The target is an RNA-binding protein, and the chain shown here may be only one domain of it.

Target sequence: MCEATVYLGNGGEEKEIMRDVVLVQPEDDAWLLVSLLGEQKLVRGTIKRLDFLKHTVHLSQPQETAVES

The binder is a nanobody of 126 residues, which meets the target through its three loops, CDR1, CDR2 and CDR3.

Starting binder sequence: QVQLQESGGGLVQAGGSLTLSCAVSGLTFSLNMMGWFRQAPGKEREFVAAIRWRGGRAYYTDSVKGRFTISRDNAKNTVFLQMNSLKPEDTAVYYCAAFGSIYISLTTLKGDPDYWGQGTQVTVSS

In silico complex, binder last:
Amino acid sequence: MCEATVYLGNGGEEKEIMRDVVLVQPEDDAWLLVSLLGEQKLVRGTIKRLDFLKHTVHLSQPQETAVES
Amino acid sequence: QVQLQESGGGLVQAGGSLTLSCAVSGLTFSLNMMGWFRQAPGKEREFVAAIRWRGGRAYYTDSVKGRFTISRDNAKNTVFLQMNSLKPEDTAVYYCAAFGSIYISLTTLKGDPDYWGQGTQVTVSS
Repeated sequence: MCEATVYLGNGGEEKEIMRDVVLVQPEDDAWLLVSLLGEQKLVRGTIKRLDFLKHTVHLSQPQETAVES
Repeated sequence: QVQLQESGGGLVQAGGSLTLSCAVSGLTFSLNMMGWFRQAPGKEREFVAAIRWRGGRAYYTDSVKGRFTISRDNAKNTVFLQMNSLKPEDTAVYYCAAFGSIYISLTTLKGDPDYWGQGTQVTVSS
């Protein structure tokens, strides 16, 4: 199976945001995720972990602060 | 947090052109996409076009492809909708909208903006 499950986390908690992902492609400050069935999501974040044994991708949310960086 | 102000609406004859502008202010660093929606009298508000806040990728509803172009001026925090070959069916109140969500479904770009402008009327006479 080549499909992956993508999770999005902030701190210690993770949320499953997409199953059966066959493409993870960078898009400016985000990632384009495409599923086997053709669903597409655009997710802002950074890759925290790739687990090829479990077929998972773990993204961390960008840090959202009021102070302009 | 984010304020949106539309301008550029008006009355135009069929076949004509208009450019709508949307000035964006406030805490914009977390925005994902900017877009335009429209609502004709007695109808539901519908998606028209959207563009990535950081980048140039744009999305359009089928009825406006080839006639409308969405763009952005990064230096001015302004989003534009160039409307060409206007038809009476394009008559509506046009709303600027901003998507602040960390992730967005691109398969269905409906009804999820976090911020809305006040709207600007576009009237296309036959």

Both chains are numbered sequentially from their first residue, not by an antibody scheme.

The site on the target is mostly β-strand. Its core is the run from Gly38 to Arg44, with Leu8, Ile17, Glu27, Ala30 and Leu32 on neighbouring strands and Asp28, Asp29, Gln61, Glu64 and Thr65 in loops. Three features matter: an acidic stretch at Glu27, Asp28 and Asp29; nonpolar side chains such as Ile17, Leu42 and Val43; and a positive charge at Arg44. In the starting model, CDR2 brings arginines to the acidic stretch, CDR3 runs along the Gln40 to Arg44 strand with several backbone hydrogen bonds, and CDR1 sits near Arg44 and Glu64.

The structures and the outcomes below all come from a prediction model's view of the interface, and no experiment has confirmed any of them. "The parent" is the best design so far, and each mutant is built from it and compared with it.

Q: Two CDR3 isoleucines are each shortened by one carbon: Ile102 to Val and Ile104 to Val. How does the mutant compare with the parent?

A: Computed binding stays about level, and the parent is kept. In the parent, Ile102 touches the target's Leu8, Arg44, Gln61 and Pro62; Val102 keeps only Arg44 and Gln61. The backbone hydrogen bonds from 102 to Arg44 and from 104 to Leu42 both remain. Those retained bonds may be why trimming the side chains costs so little, since both residues stay nonpolar.

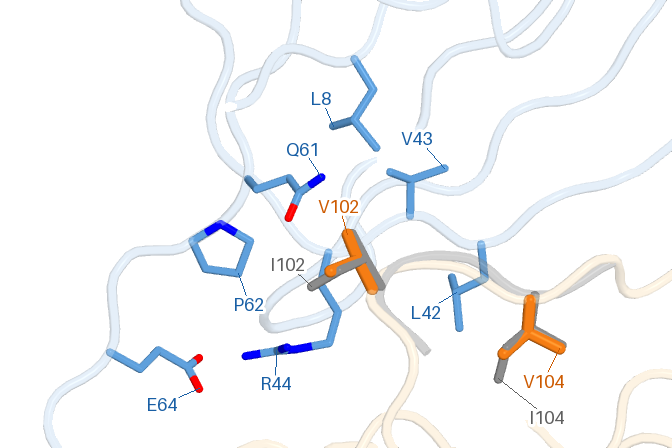
Ile102 to Val and Ile104 to Val, old side chains in gray and new ones in orange, with target residues Leu8, Leu42, Val43, Arg44, Gln61, Pro62 and Glu64 in blue. Here and below, any dashes link polar atoms that lie close in one sampled model; some don't hold up in repeat predictions, and the text doesn't count them.

Q: In CDR2, Arg52 to Tyr removes a positive charge while Gly55 to Lys adds one nearby. What does the pair do?

A: The mutant underperforms the parent in silico, so the parent stands. The parent's Arg52 reaches the backbone of the target's Glu27 with a hydrogen bond, forms a salt bridge with Asp29 and lies against Leu42. Gly55 only grazes Asp28. The mutant's placement is too uncertain for its new contacts to be read. Tyrosine has no positive charge to offer Asp29, which probably hurts, but the two mutations are not separated here.

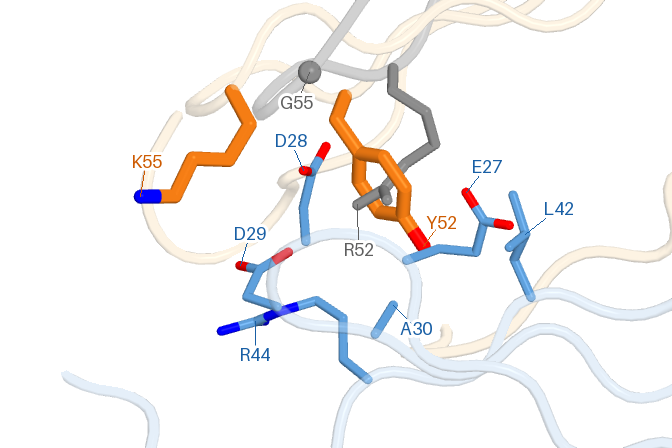
Arg52 to Tyr and Gly55 to Lys, with target residues Glu27, Asp28, Asp29, Ala30, Leu42 and Arg44.

Q: Phe29 to Tyr in CDR1 adds a hydroxyl group, and Ile104 to Tyr in CDR3 swaps an aliphatic side chain for an aromatic one. Does the mutant gain or lose?

A: It is predicted to impair binding, and the parent is kept. Phe29 rests on the target's Glu64, and Ile104 holds Leu42 through a backbone-to-backbone hydrogen bond. The model gives no dependable pose for the mutant, so the fate of these contacts is unknown. The larger ring at 104 may disturb the close strand pairing there, though the change at 29 could also contribute.

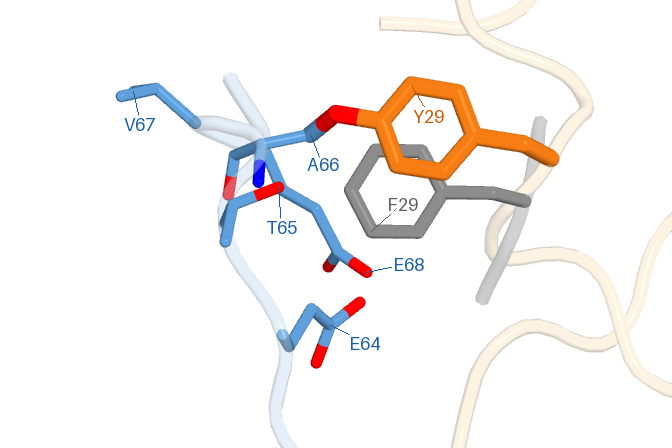
Phe29 to Tyr, with target residues Glu64, Thr65, Ala66, Val67 and Glu68.

Q: Ile102 to Val now comes with Asp112 to Ser, which removes a negative charge further along CDR3. What is the effect?

A: Computed binding goes up, and this mutant becomes the new parent, carrying Val102 and Ser112 forward. Val102 gives up Leu8 and Pro62 but keeps its contact with Arg44 and Gln61 and its backbone hydrogen bond to Arg44. Residue 112 has no steady contact with the target before or after. The listed contacts therefore do not explain the gain, and it cannot be assigned to either mutation alone.

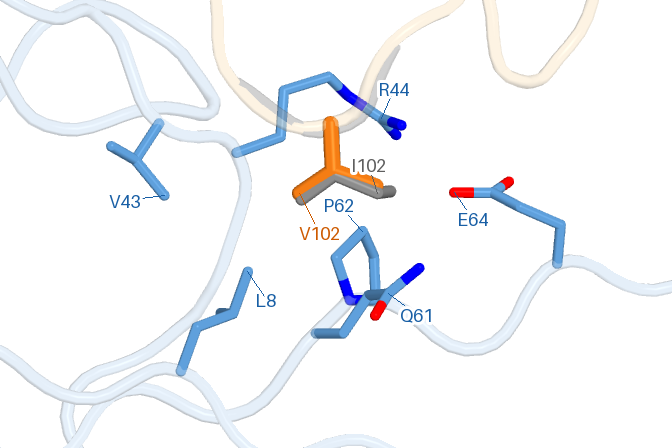
Ile102 to Val, with target residues Leu8, Val43, Arg44, Gln61, Pro62 and Glu64.

Q: CDR2 changes again, with Arg52 to His and Gly55 to Arg. Does histidine stand in for arginine when a new arginine sits nearby?

A: The predicted loss is large, and the parent is kept. Arg52 again supplies the hydrogen bond to the backbone of Glu27, the salt bridge with Asp29 and the contact with Leu42, although it also sits near the like-charged Arg44. No trustworthy pose emerges for the mutant. Histidine is shorter and usually carries less positive charge than arginine, so it is probably a poor substitute beside Asp29. The share due to Arg55 remains unknown.

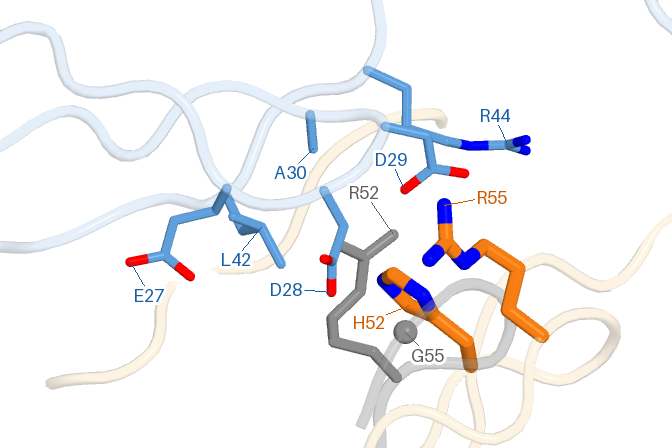
Arg52 to His and Gly55 to Arg, with target residues Glu27, Asp28, Asp29, Ala30, Leu42 and Arg44.

Q: A single mutation in CDR3, Tyr103 to Val, replaces a large aromatic side chain with a small aliphatic one. What happens?

A: The mutant strongly outperforms the parent in silico and takes its place, so Val103 is carried forward. Both side chains pack on the same two target residues, Ile17 and Val43. A compact, wholly nonpolar valine may suit these aliphatic neighbours better than a ring with a polar hydroxyl. Because nothing else changes, the large predicted gain belongs to this mutation.

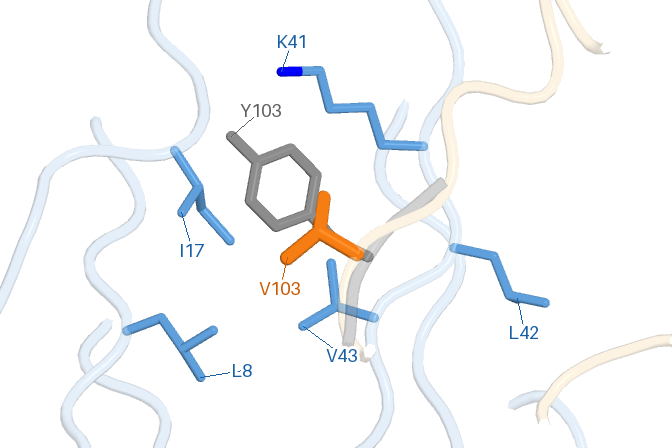
Tyr103 to Val, with target residues Leu8, Ile17, Lys41, Leu42 and Val43.

Q: Phe29 to Leu in CDR1 is joined by Leu106 to Asp in CDR3, which puts a negative charge where a nonpolar side chain was. How does the mutant fare?

A: Computed binding drops sharply, and the parent stays. Leu106 lies on the target's Gln40 and Leu42 and also forms a backbone-to-backbone hydrogen bond with Gln40, while Phe29 makes only slight contact with Arg44. The mutant's pose is not reliable enough to show what replaces them. Placing a charged aspartate beside nonpolar Leu42 is a likely cost, but the loss is shared by two mutations.

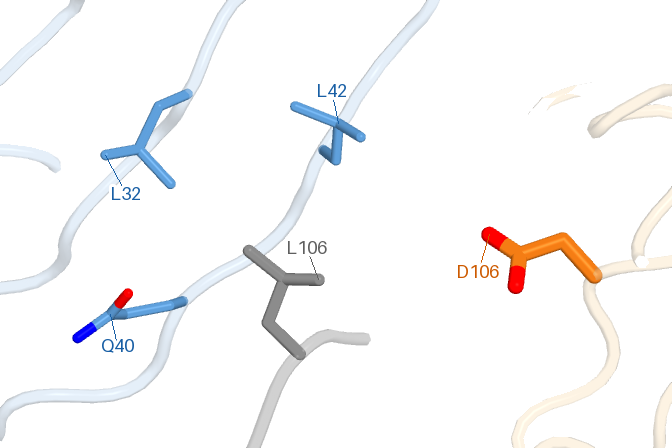
Leu106 to Asp, with the mutant laid onto the parent's pose and target residues Leu32, Gln40 and Leu42 drawn.

Q: Gly111 to Asp adds a side chain and a negative charge late in CDR3. Does it matter?

A: Hardly at all: the mutant and the parent are predicted to bind about equally, and the parent is kept. Neither Gly111 nor Asp111 holds a steady contact with the target, which fits the flat result.

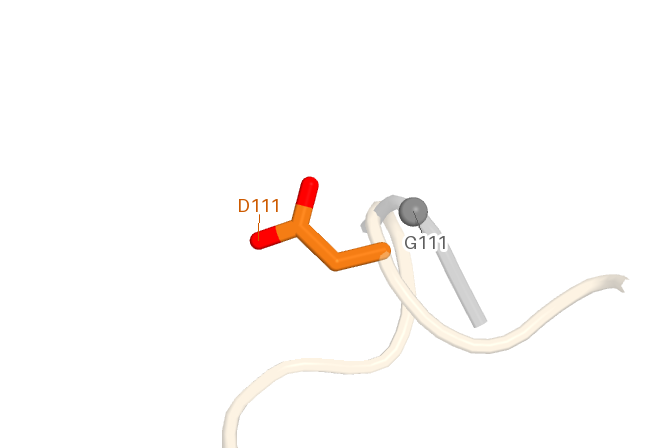
Gly111 to Asp, at a position with no target residue close enough to be drawn.

Q: Ser30 to Arg in CDR1 and Val102 to Trp in CDR3 both put in much larger side chains. Is the extra reach useful?

A: The mutant is predicted to impair binding severely, so the parent remains. Yet the contacts look intact: residue 30 keeps its backbone hydrogen bond to Arg44, and Trp102 keeps Val102's contacts with Arg44 and Gln61 and adds Pro62. More contact does not mean a better prediction here. The bulk of tryptophan may be poorly accommodated, but Arg30, which brings positive charge towards Arg44, is not ruled out as a cause.

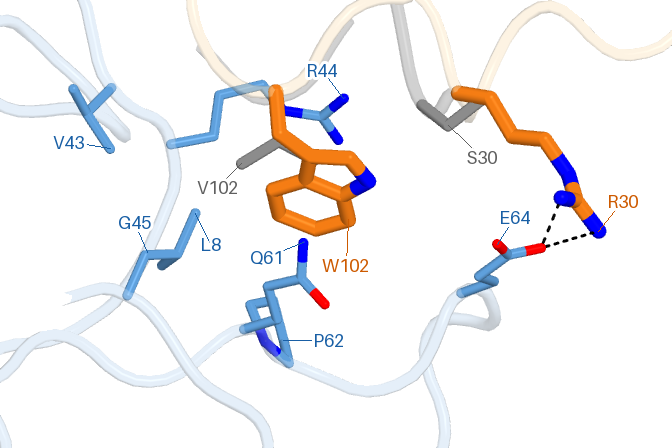
Val102 to Trp and Ser30 to Arg, with target residues Leu8, Val43, Arg44, Gly45, Gln61, Pro62 and Glu64.

Q: Arg54 to Tyr, alone in CDR2, trades a flexible, charged chain for an aromatic ring. What is the result?

A: Computed binding goes down, and the parent is kept. Arg54 and Tyr54 both lie against the target's Asp29, so the contact list does not account for the loss. Tyrosine does lack the positive charge that can complement an aspartate, which is one possible reason. The effect itself is clearly this mutation's, since it is the only one.

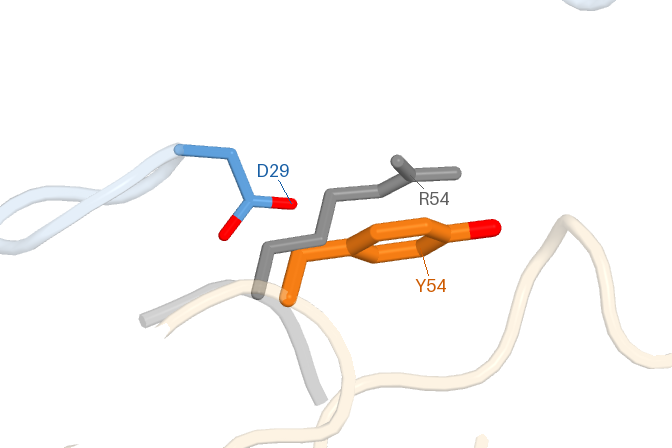
Arg54 to Tyr, with target residue Asp29.

Q: Gly55 to Lys returns in CDR2, this time with Val102 to Phe in CDR3. Does the combination help?

A: No, it brings a large predicted loss, and the parent stays in place. Lys55 now packs on Asp28, which Gly55 only brushes. Phe102 keeps the backbone hydrogen bond to Arg44 and the contacts with Arg44 and Gln61, and gains Pro62. Both positions touch more of the target, so the contacts do not explain the fall. The aromatic bulk at 102 is a plausible burden, though Lys55 may share the blame.

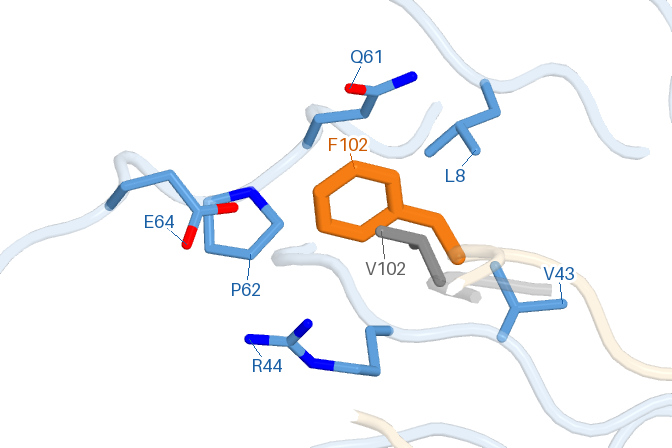
Val102 to Phe, with target residues Leu8, Val43, Arg44, Gln61, Pro62 and Glu64.

Q: Arg52 to Ile makes a charged CDR2 position nonpolar, while Thr107 to Arg puts a charge into CDR3. Where does that leave the mutant?

A: Far behind the parent in silico, so the parent is kept. Ile52 packs on Glu27 and Leu42, but the hydrogen bond to the backbone of Glu27 and the salt bridge with Asp29 are gone. Arg107 trades a hydrogen bond to the backbone of Gln40 for one to the backbone of Gly38, and packs on Gly38 and Glu39. Ser30 also loses its backbone hydrogen bond to Arg44. Isoleucine cannot replace arginine's polar contacts, a probable cause, but the effect of Arg107 is not isolated.

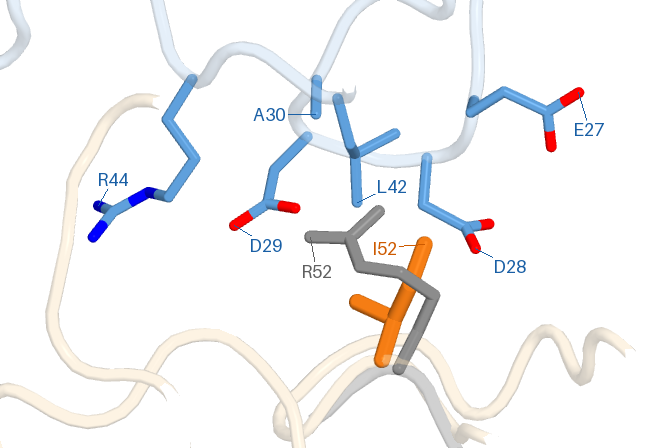
Arg52 to Ile, with target residues Glu27, Asp28, Asp29, Ala30, Leu42 and Arg44.

Q: Arg54 to Ser shortens a CDR2 side chain and removes its charge, and Ile104 to Val trims CDR3. How does the mutant compare?

A: It comes out about even with the parent, which is kept. Arg54 packs on Asp29; Ser54 instead contacts Asp28 and forms a hydrogen bond with it. Residue 104 keeps its backbone hydrogen bond to Leu42. The new polar contact may make up for the lost charge at 54, though a small effect from Val104 could be hidden in the balance.

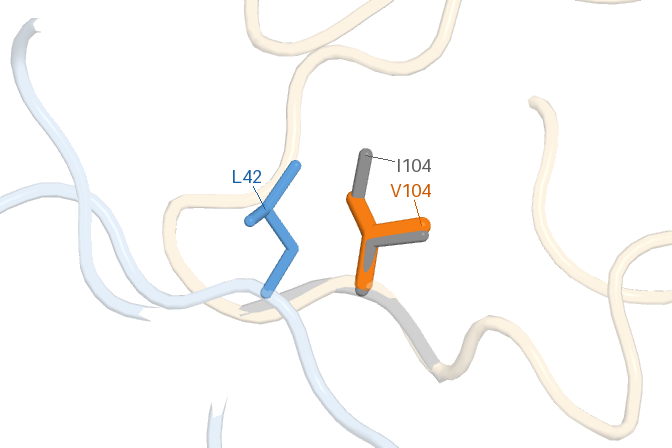
Ile104 to Val, with target residue Leu42.

Q: Ala58 to Thr in CDR2 and Thr108 to Asn in CDR3 both introduce a larger polar side chain. Do they change the prediction?

A: Yes, the mutant is predicted to improve binding and becomes the new parent, with Thr58 and Asn108 carried forward. Neither position has a steady target contact before or after. The visible difference is next door, where Thr107 now packs on Glu39 and Gln40. Asn108 may help to settle its neighbour, but this is tentative, and the gain cannot be divided between the two mutations.

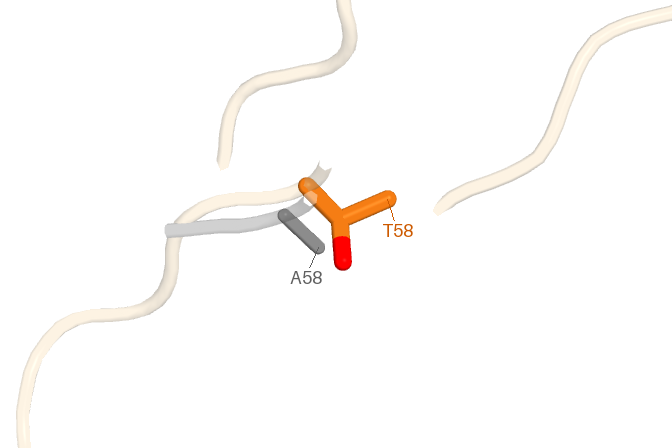
Ala58 to Thr, at a position with no target residue close enough to be drawn.

Q: Two CDR3 positions change, Ile104 to Arg and Thr107 to Ser. What does the mutant do?

A: There is a large predicted loss, and the parent is kept. Ile104 pairs with Leu42 through the backbone, and Thr107 packs on Glu39 and Gln40. The mutant has no pose firm enough to show which contacts survive. A long, charged arginine is a doubtful neighbour for nonpolar Leu42, though the smaller serine at 107 may also play a part.

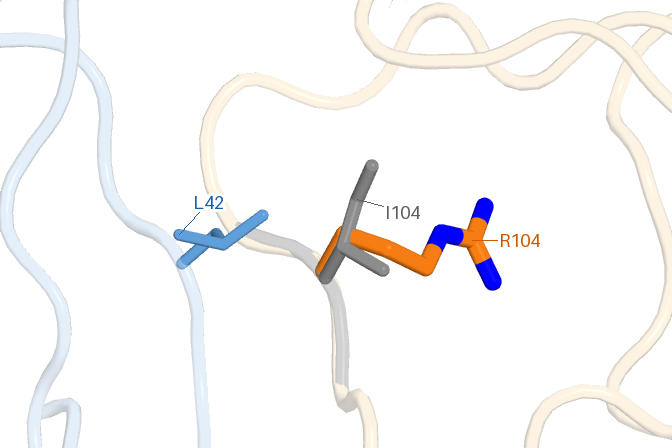
Ile104 to Arg, with target residue Leu42.

Q: Asn32 to Leu in CDR1 makes a polar position nonpolar, and Val102 to Tyr brings an aromatic ring to CDR3. Is this a better match?

A: Computed binding falls a long way, and the parent stays. Leu32 keeps Asn32's contact with Arg44 and adds Leu42, and Tyr102 keeps Val102's contacts and adds Pro62. Elsewhere, Met33 loses its packing on Leu42, and Arg52 is no longer close to the like charge of Arg44. The size of the loss is not explained by these shifts. Tyrosine's bulk at 102 is a candidate cause, with Leu32 another.

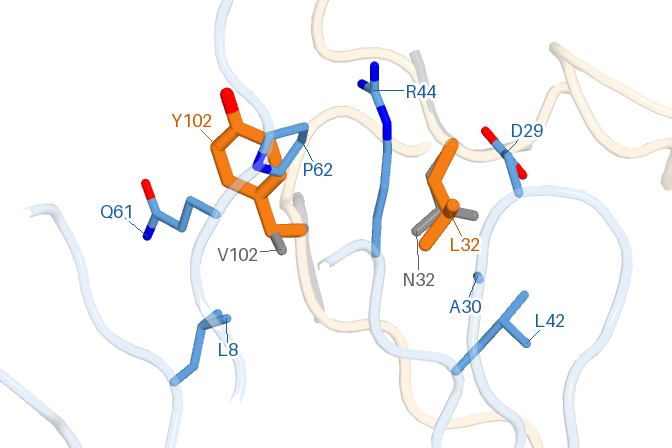
Val102 to Tyr and Asn32 to Leu, with target residues Leu8, Asp29, Ala30, Leu42, Arg44, Gln61 and Pro62.

Q: Asn32 to Glu offers a negative charge in CDR1, and Leu109 to Pro puts a conformationally restricted residue in CDR3. What follows?

A: The mutant underperforms in silico, and the parent is kept. Glu32 does form a salt bridge with Arg44, and the binder's Tyr59 gains contact with Leu42. Against that, Ser30 loses its backbone hydrogen bond to Arg44 and Arg54 leaves Asp29. Residue 109 has no steady target contact in either design. The new salt bridge evidently does not outweigh the other changes, and which mutation causes them is unclear.

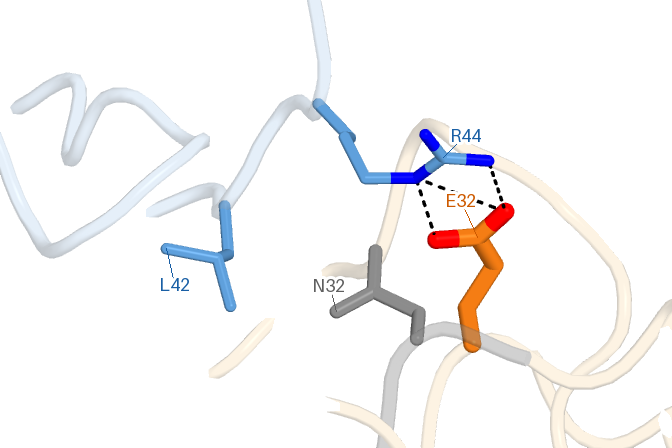
Asn32 to Glu, with target residues Leu42 and Arg44.

Q: Pro113 to Val, alone near the end of CDR3, swaps a restricted residue for a more flexible one. Does the prediction move?

A: Barely: the two designs are level, and the parent is kept. Residue 113 makes no steady contact with the target in either form. Arg52 gains a salt bridge with Asp28, while Ser30 loses its backbone hydrogen bond to Arg44 and Met33 its packing on Leu42. These gains and losses may roughly cancel.

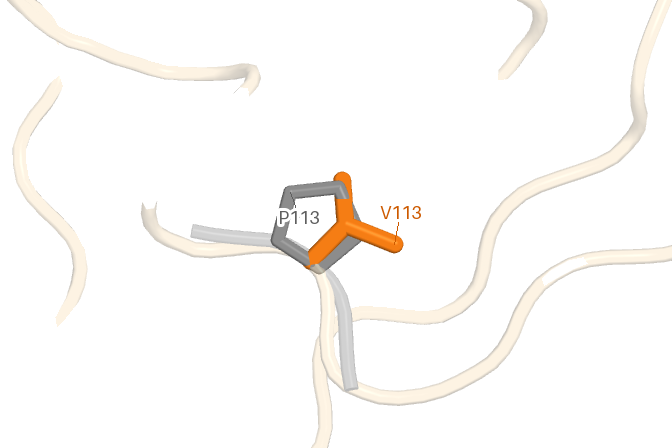
Pro113 to Val, at a position with no target residue close enough to be drawn.

The overall best is therefore the parent that carries Ala58 to Thr, Ile102 to Val, Tyr103 to Val, Thr108 to Asn and Asp112 to Ser. It shows a large predicted gain over the starting design, and its modelled interface is a confident one.

Final binder sequence: QVQLQESGGGLVQAGGSLTLSCAVSGLTFSLNMMGWFRQAPGKEREFVAAIRWRGGRTYYTDSVKGRFTISRDNAKNTVFLQMNSLKPEDTAVYYCAAFGSVVISLTNLKGSPDYWGQGTQVTVSS

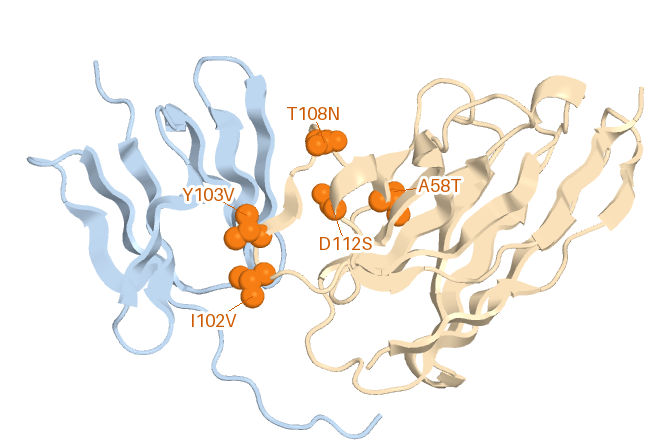
The whole final complex, with the target in pale blue, the binder in pale orange and the side chains that differ from the start as orange spheres.

What does this target want from a binder? At its acidic stretch, the predictions favor arginine in CDR2. Arg52 bonds to the backbone of Glu27 and pairs with Asp29, and every mutant that replaces it loses, though always alongside a second mutation. Arg57 pairs with Glu27 and is never varied. At 54, arginine is favored over tyrosine, while serine appears tolerable. Adding a positive charge at Gly55 never accompanies a gain, but it is never tested alone.

Along the Gln40 to Arg44 strand, the predictions favor compact, nonpolar CDR3 side chains that leave the backbone pairing in place. The clearest lesson is at 103, where valine beats tyrosine against Ile17 and Val43. Valine also serves well at 102, while tryptophan, phenylalanine and tyrosine there all appear in mutants with large losses. At 104, isoleucine and valine look interchangeable, whereas tyrosine and arginine are suspect. Leucine at 106 and threonine at 107 are the safer choices, with the evidence again coming from paired mutations.

In CDR1, Phe29, Ser30 and Asn32 are best left alone on present evidence, since no change there accompanies a gain. Positions away from the target can still matter: 111 and 113 tolerate change, while 58, 108 and 112 take part in gains that direct contacts do not explain. Above all, avoid judging a mutation by contacts alone, because several mutants here add contacts and are still predicted to bind worse.